Client: The target is the bacterial Holliday junction branch migration complex subunit RuvA: MPPSPEPSAGVAAIMIGRIRGPLICKRIDEVMVEAGGVGYRLHISMTTANQLPPLNEEVVLWVTTKLRDDAIQLYGFFESREQDMFLRLLKVNGVGPKLAFAIISGGELGQLERQLINQEVDELAKLPGVGKKLSRRLVLELGELLKKELGELAVLELSSDVVAGAGSGGVLVNELMEALQALGYRSNEVEAITVKVVRDHSGLGLEALLKLVLQELHRG

The starting minibinder is: SSSRRRLDRMLNRKIQWLRSVLRSSRRRRNRNNAEDAQALEFLLQELEILQRRYPGNRRARILILIARVAISIFSDEADDDDRRRRRRRQ

Predicted complex (target, then binder):
Amino acid sequence: MPPSPEPSAGVAAIMIGRIRGPLICKRIDEVMVEAGGVGYRLHISMTTANQLPPLNEEVVLWVTTKLRDDAIQLYGFFESREQDMFLRLLKVNGVGPKLAFAIISGGELGQLERQLINQEVDELAKLPGVGKKLSRRLVLELGELLKKELGELAVLELSSDVVAGAGSGGVLVNELMEALQALGYRSNEVEAITVKVVRDHSGLGLEALLKLVLQELHRG
Amino acid sequence: SSSRRRLDRMLNRKIQWLRSVLRSSRRRRNRNNAEDAQALEFLLQELEILQRRYPGNRRARILILIARVAISIFSDEADDDDRRRRRRRQ
């Protein structure tokens, strides 16, 4: 928690960044939070709405302020990474605040990031209000930016041996499936064997696991 | 960029060759395993040079993984053949 919160000095008074206070009104897509005797009406995503405390309990929300012809609109988020994605989405032509919320609420934030990085246009097009044209634009405009950011994080994670020590079968299965697909196997041919090998030989590295899978495929 | 596209095309050709080698070995277990292992060692050396030059290339990392595993499989099979030959000559 920062020691010197808003609402200091005149520049900060124009831009509301974060609000703390009792939750005094709660609707499906909108809340009111009281701070300093003022009730702030904030638009929220469904993901945020599902995480809200009961009425009259304290909530802390990251806030984006947007100026419109007829009003100041405030948008609230539990996490700054959610707010960051909202802001990135608003930079894409054809994406307004309502659609940006729908995109963020369509699934887990990490899944959205992976879909953008991996250029999964067809999966993105399944989101409400997103067609093929907008999906391609999202991938084009945001994919490289996110790939750069997550590439740096992945390098840090690899240097800490997180993958080797995590024990996560899902991560290992995905890596093995990518290698097997590069070798020309179809997913339905190899998925069951791959899952079984990873489960039965937890603690082995990717080379040993891939060897076991290939040997099992060779025997059949 | 044009240099990244050239690298990807080169790596795609190496993938196709590796698929062909592994498919051939899968159908007929003992044919030319020592020669295939030697060719794979050469391929691995080339891929490691490319990885140093283009760190972070995902396809190169996958190919190195596959090549190392293939070398291990073919080396095990070659060792088994050598043991059979030595037993027959004794």

Consultant: Every structure and outcome here is a computed prediction, unconfirmed by experiment.

Client: The first design substitutes R to Q at position 19. In the binder's first helix, R19 rests on target L183 and hydrogen bonds to its backbone. What happens?

Consultant: Predicted stability is about the same, so the starting design remains the incumbent, the best so far. Q19 still touches L183 but bonds to the backbone of target A182, while binder R23 picks up target Y185. A neutral donor apparently serves as well as a charged one.

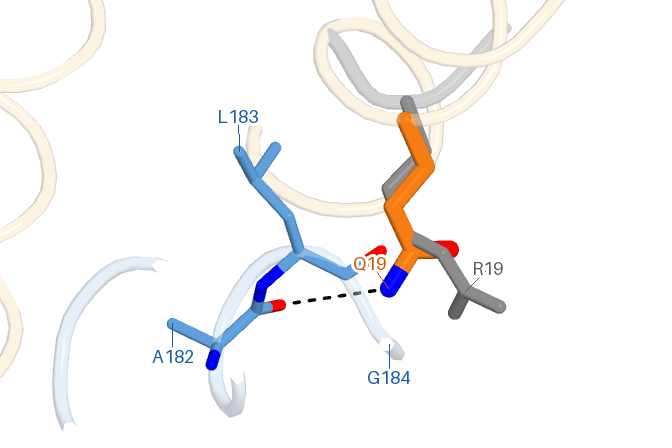
R to Q at position 19 near A182, L183 and G184, with the old side chain gray, the new one orange and target residues blue. Throughout, dashed lines are the polar contacts of just the one model drawn; a bond that most other predictions lack is treated as absent in the text.

Client: What about I to M at position 66, in the third helix? I66 sits against target A179 and L183.

Consultant: That is predicted to destabilize the complex severely, and no reliable binding arrangement emerges. Methionine is also hydrophobic, so I infer that isoleucine's compact, branched shape matters here.

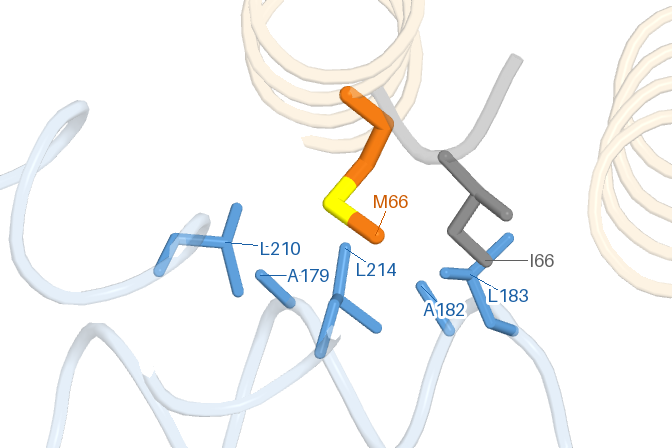
I to M at position 66, with target A179, A182, L183, L210 and L214.

Client: And S to R at position 72? This third-helix serine lies against target K211 and hydrogen bonds to it.

Consultant: The substitution is predicted to destabilize the complex. The binder shifts, and R72 only grazes K211. Losing the hydrogen bond and placing a positive charge beside a lysine probably both hurt.

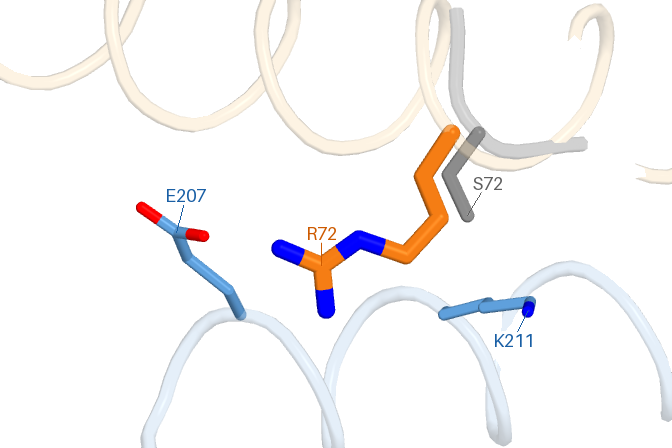
S to R at position 72, with target E207 and K211.

Client: How does L to N at position 22 fare? The leucine, in the first helix, contacts target L183.

Consultant: It is predicted to stabilize the complex, and this design becomes the incumbent. The binder repositions, with N22 still against L183 and now hydrogen bonding to target Y185 and H218. The amide likely satisfies polar groups that leucine cannot.

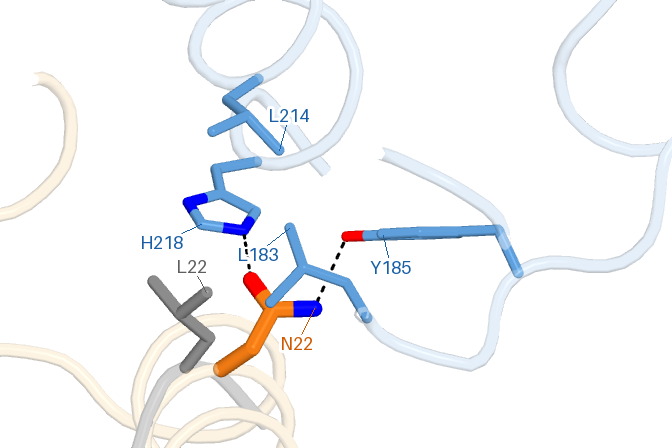
L to N at position 22, with target L183, Y185, L214 and H218.

Client: Suppose we combine R to Q at position 58 with S to R at position 72. In the third helix, R58 forms salt bridges with target E175 and E178, and S72 bonds to target K211.

Consultant: Together they are predicted to destabilize the complex. In a shifted arrangement, Q58 hardly reaches E178, and R72 pairs with target E207. That new salt bridge seems not to repay the losses. Since R72 was already unfavorable alone, Q58's share is unclear.

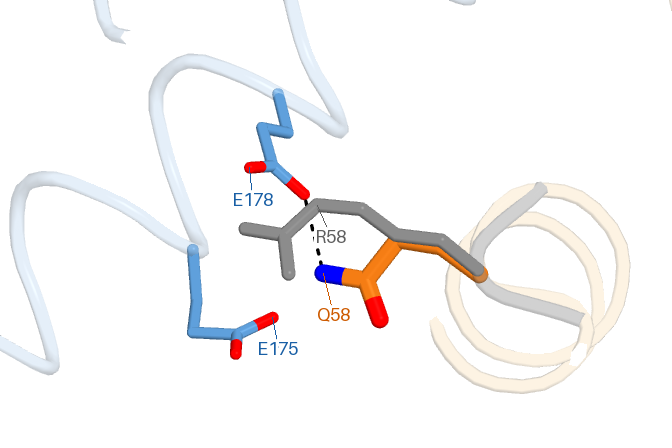
R to Q at position 58, with target E175 and E178.

Client: Next is R to N at position 26. In the incumbent's first helix, R26 leans on target Y185 and H218.

Consultant: The prediction is essentially unchanged, so the incumbent stays. N26 gives up Y185 but touches H218 and hydrogen bonds to it. Arginine's length and charge look dispensable.

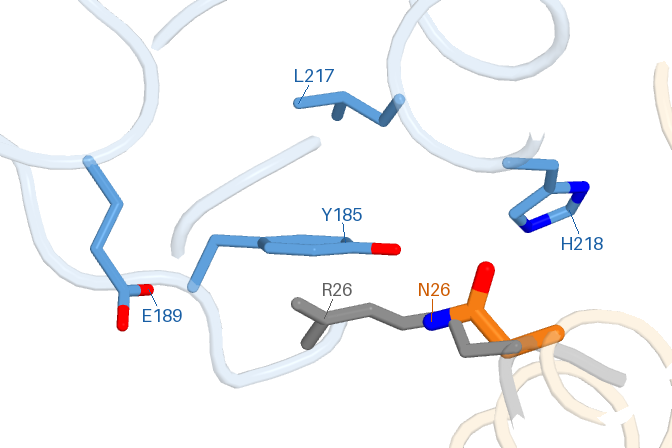
R to N at position 26, with target Y185, E189, L217 and H218.

Client: What does L to Y at position 65 do? From the third helix, L65 nestles against target L206, E207 and L210.

Consultant: It is predicted to destabilize the complex sharply. The binder moves, and Y65 keeps L206 and E207 but loses L210. The rigid ring is probably too bulky for the space leucine fills.

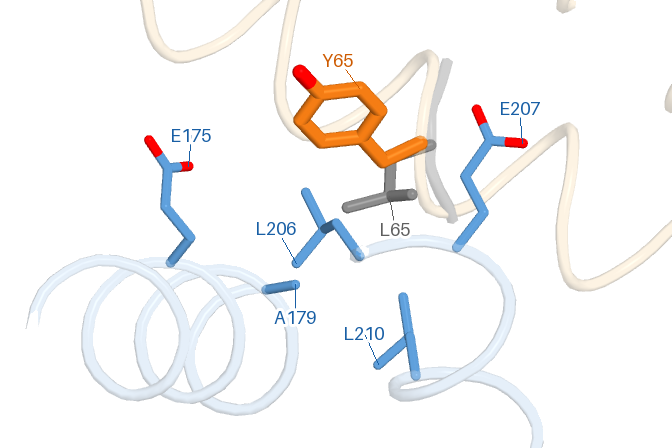
L to Y at position 65, with target E175, A179, L206, E207 and L210.

Client: And R to K at position 26, replacing the arginine against target Y185 and H218?

Consultant: Predicted stability holds roughly level, and the incumbent stands. The binder shifts, leaving K26 on H218 alone. This again suggests that position 26 need not reach Y185.

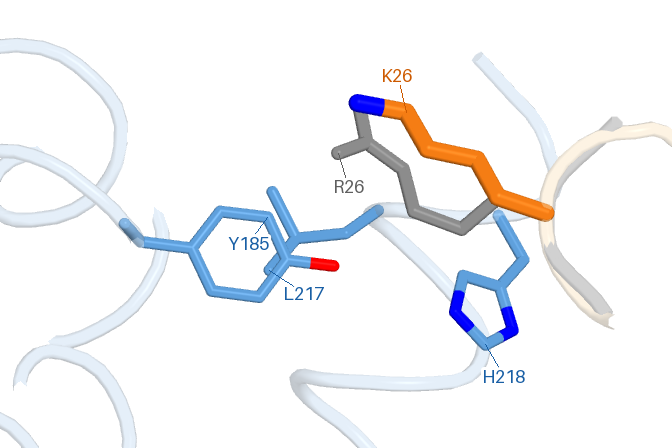
R to K at position 26, with target Y185, L217 and H218.

Client: How about L to M at position 65, where leucine meets target L206, E207 and L210?

Consultant: No appreciable change is predicted, so leucine stays. M65 keeps those partners, although the binder moves and its N22 slips off target L183. A flexible hydrophobic chain can presumably adapt where tyrosine cannot.

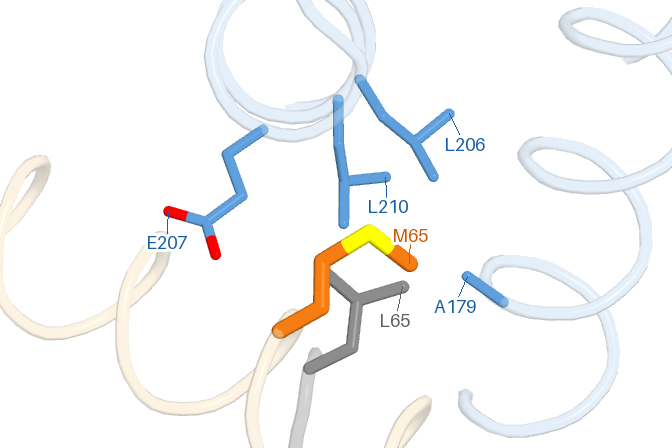
L to M at position 65, with target A179, L206, E207 and L210.

Client: Another design pairs R to K at position 61 with L to P at position 65, both in the third helix. R61 only brushes target E175, while L65 contacts target L206, E207 and L210.

Consultant: The pair is predicted to destabilize the complex greatly, leaving no dependable docking arrangement. Proline is the likelier culprit, since it disrupts helices and removes leucine's packing, but neither substitution is examined alone.

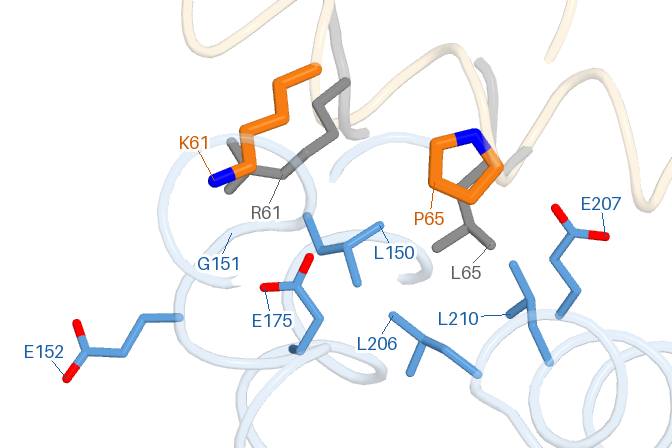
R to K at position 61 and L to P at position 65, overlaid on the incumbent's arrangement, with target residues including E175, L206, E207 and L210.

Client: What about I to M at position 15 with R to A at position 26? In the first helix, I15 scarcely touches target A182, and R26 rests on target Y185 and H218.

Consultant: This design is predicted to stabilize the complex and takes over as the incumbent, carrying both substitutions alongside N22. As the binder resettles, M15 packs against A182, A26 keeps H218, and binder R58 gains packing on target E178. Methionine's reach may help, as may alanine's small size and preference for helices, but their effects cannot be separated.

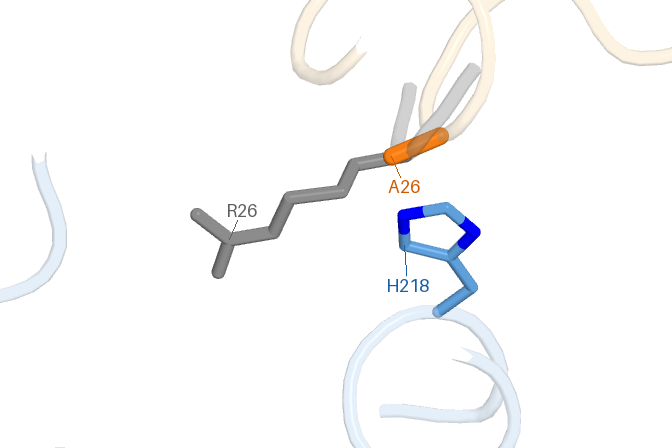
R to A at position 26, with target H218.

Client: Now take R to Y at position 58 with D to Q at position 76. R58 lies on target E178 and forms a salt bridge with it, and D76, in the same helix, forms one with target K211.

Consultant: The combination is predicted to destabilize the complex. Y58 makes only glancing contact with E178, and Q76 hydrogen bonds to K211. Losing the charge pairs is a plausible cause, though I cannot say which matters more.

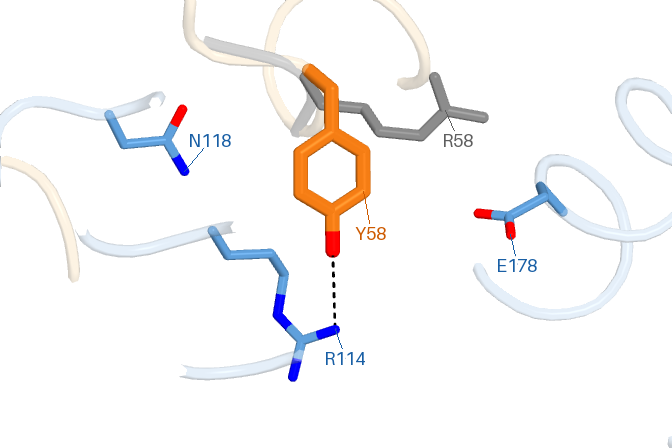
R to Y at position 58, with target R114, N118 and E178.

Client: How does R to Q at position 19 do in this incumbent? Here R19 touches target A182, L183 and G184, and bonds to the A182 backbone.

Consultant: Once more the predicted effect is neutral, and arginine stays. Q19 retains the backbone bond and the L183 contact, suggesting that the rest of arginine's packing adds little.

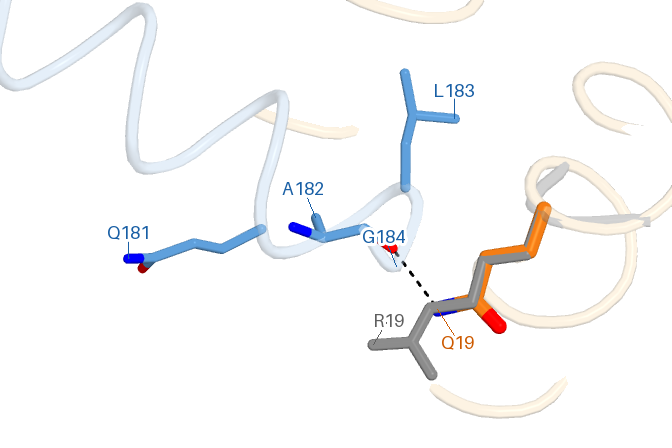
R to Q at position 19, with target Q181, A182, L183 and G184.

Client: And I to R at position 66, the isoleucine against target A179 and L183?

Consultant: Arginine is predicted to destabilize the complex drastically, with no trustworthy placement of the binder. A long, charged chain likely suits neither the shape nor the chemistry of this nonpolar patch, where even methionine fares badly.

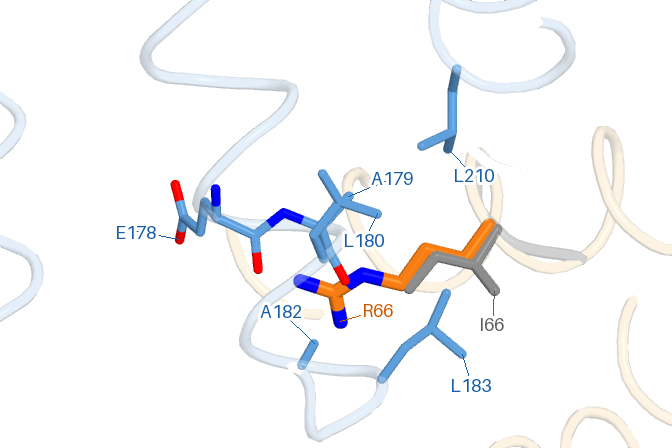
I to R at position 66, overlaid on the incumbent's arrangement, with target residues including A179, L183 and L210.

Client: Consider N to M at position 22 with R to K at position 29. N22 touches target L183 and bonds to target Y185 and H218. R29, in a binder loop, has no consistent partner.

Consultant: These are predicted to destabilize the complex. M22 keeps only L183, K29 finds no lasting contact, and binder R58 loses its packing on target E178. The missing hydrogen bonds are the probable cause, consistent with asparagine outdoing leucine, though K29 may contribute.

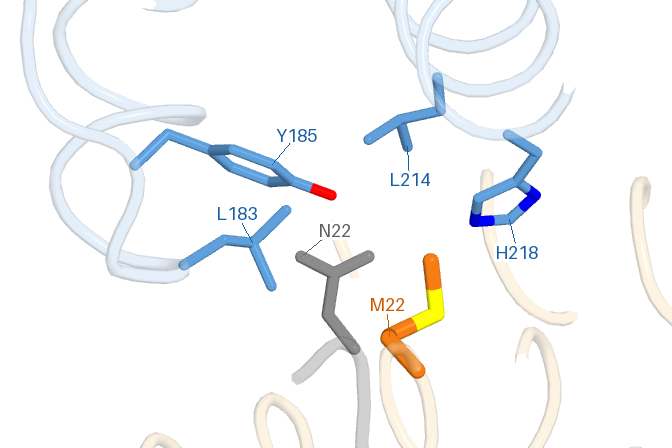
N to M at position 22, with target L183, Y185, L214 and H218.

Client: What follows from L to Y at position 18? This first-helix leucine just skims target L183.

Consultant: Tyrosine is predicted to destabilize the complex strongly. Y18 does pack against L183, but binder R19 loses target G184, and binder N22 loses its bond to target H218. The ring may crowd its neighbors out of position.

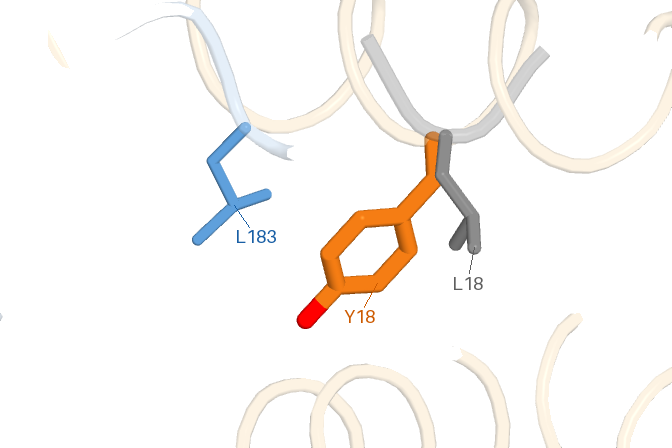
L to Y at position 18, with target L183.

Client: And S to L at position 25? S25, also in the first helix, has only faint contact with target H218.

Consultant: Leucine is predicted to stabilize the complex, making this design the incumbent. L25 hardly touches H218 either, so the contacts do not explain the gain. Leucine may simply support the binder's helix better.

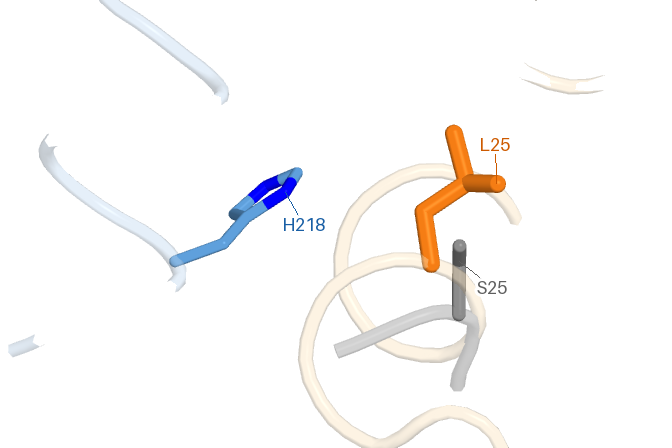
S to L at position 25, with target H218.

Client: Which design is best overall?

Consultant: The one carrying M15, N22, L25 and A26. Its interface is confidently modelled, and it is predicted to stabilize the complex greatly relative to the start: SSSRRRLDRMLNRKMQWLRSVNRSLARRRNRNNAEDAQALEFLLQELEILQRRYPGNRRARILILIARVAISIFSDEADDDDRRRRRRRQ

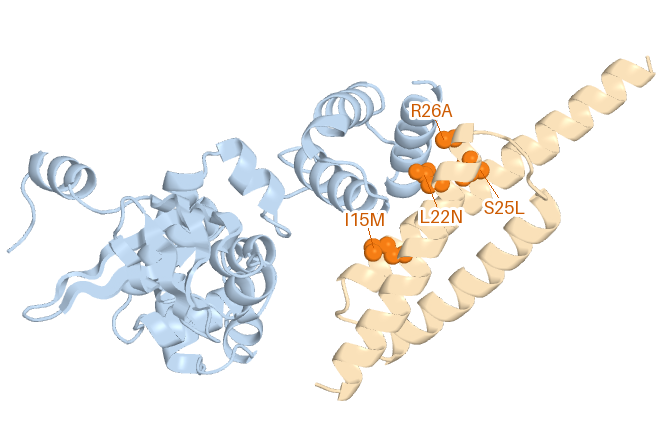
The final complex, with the target pale blue, the binder pale orange and the side chains that differ from the start as orange spheres.

Client: So what does this target want from a binder?

Consultant: The predictions favor a closely fitted hydrophobic center, with isoleucine at binder position 66 against target A179 and L183, and leucine or methionine at 65 against target L206, E207 and L210. Binder I62, V69 and I73 extend that packing, and binder R68 pairs with target E207, though none of these is varied.

Around the center, they favor matched polar partners: asparagine at binder position 22 for target Y185 and H218, arginine or glutamine at 19 for the target backbone, and serine at 72 for target K211. Binder R58 and D76 look worth keeping opposite target E178 and K211, although each is only replaced in combination. Binder position 26 is tolerant, M15 is favored together with A26, and L25 helps for unclear reasons.

The predictions argue against tyrosine at binder positions 18 or 65, methionine or arginine at 66, arginine at 72, and probably proline at 65 or a purely hydrophobic side chain at 22.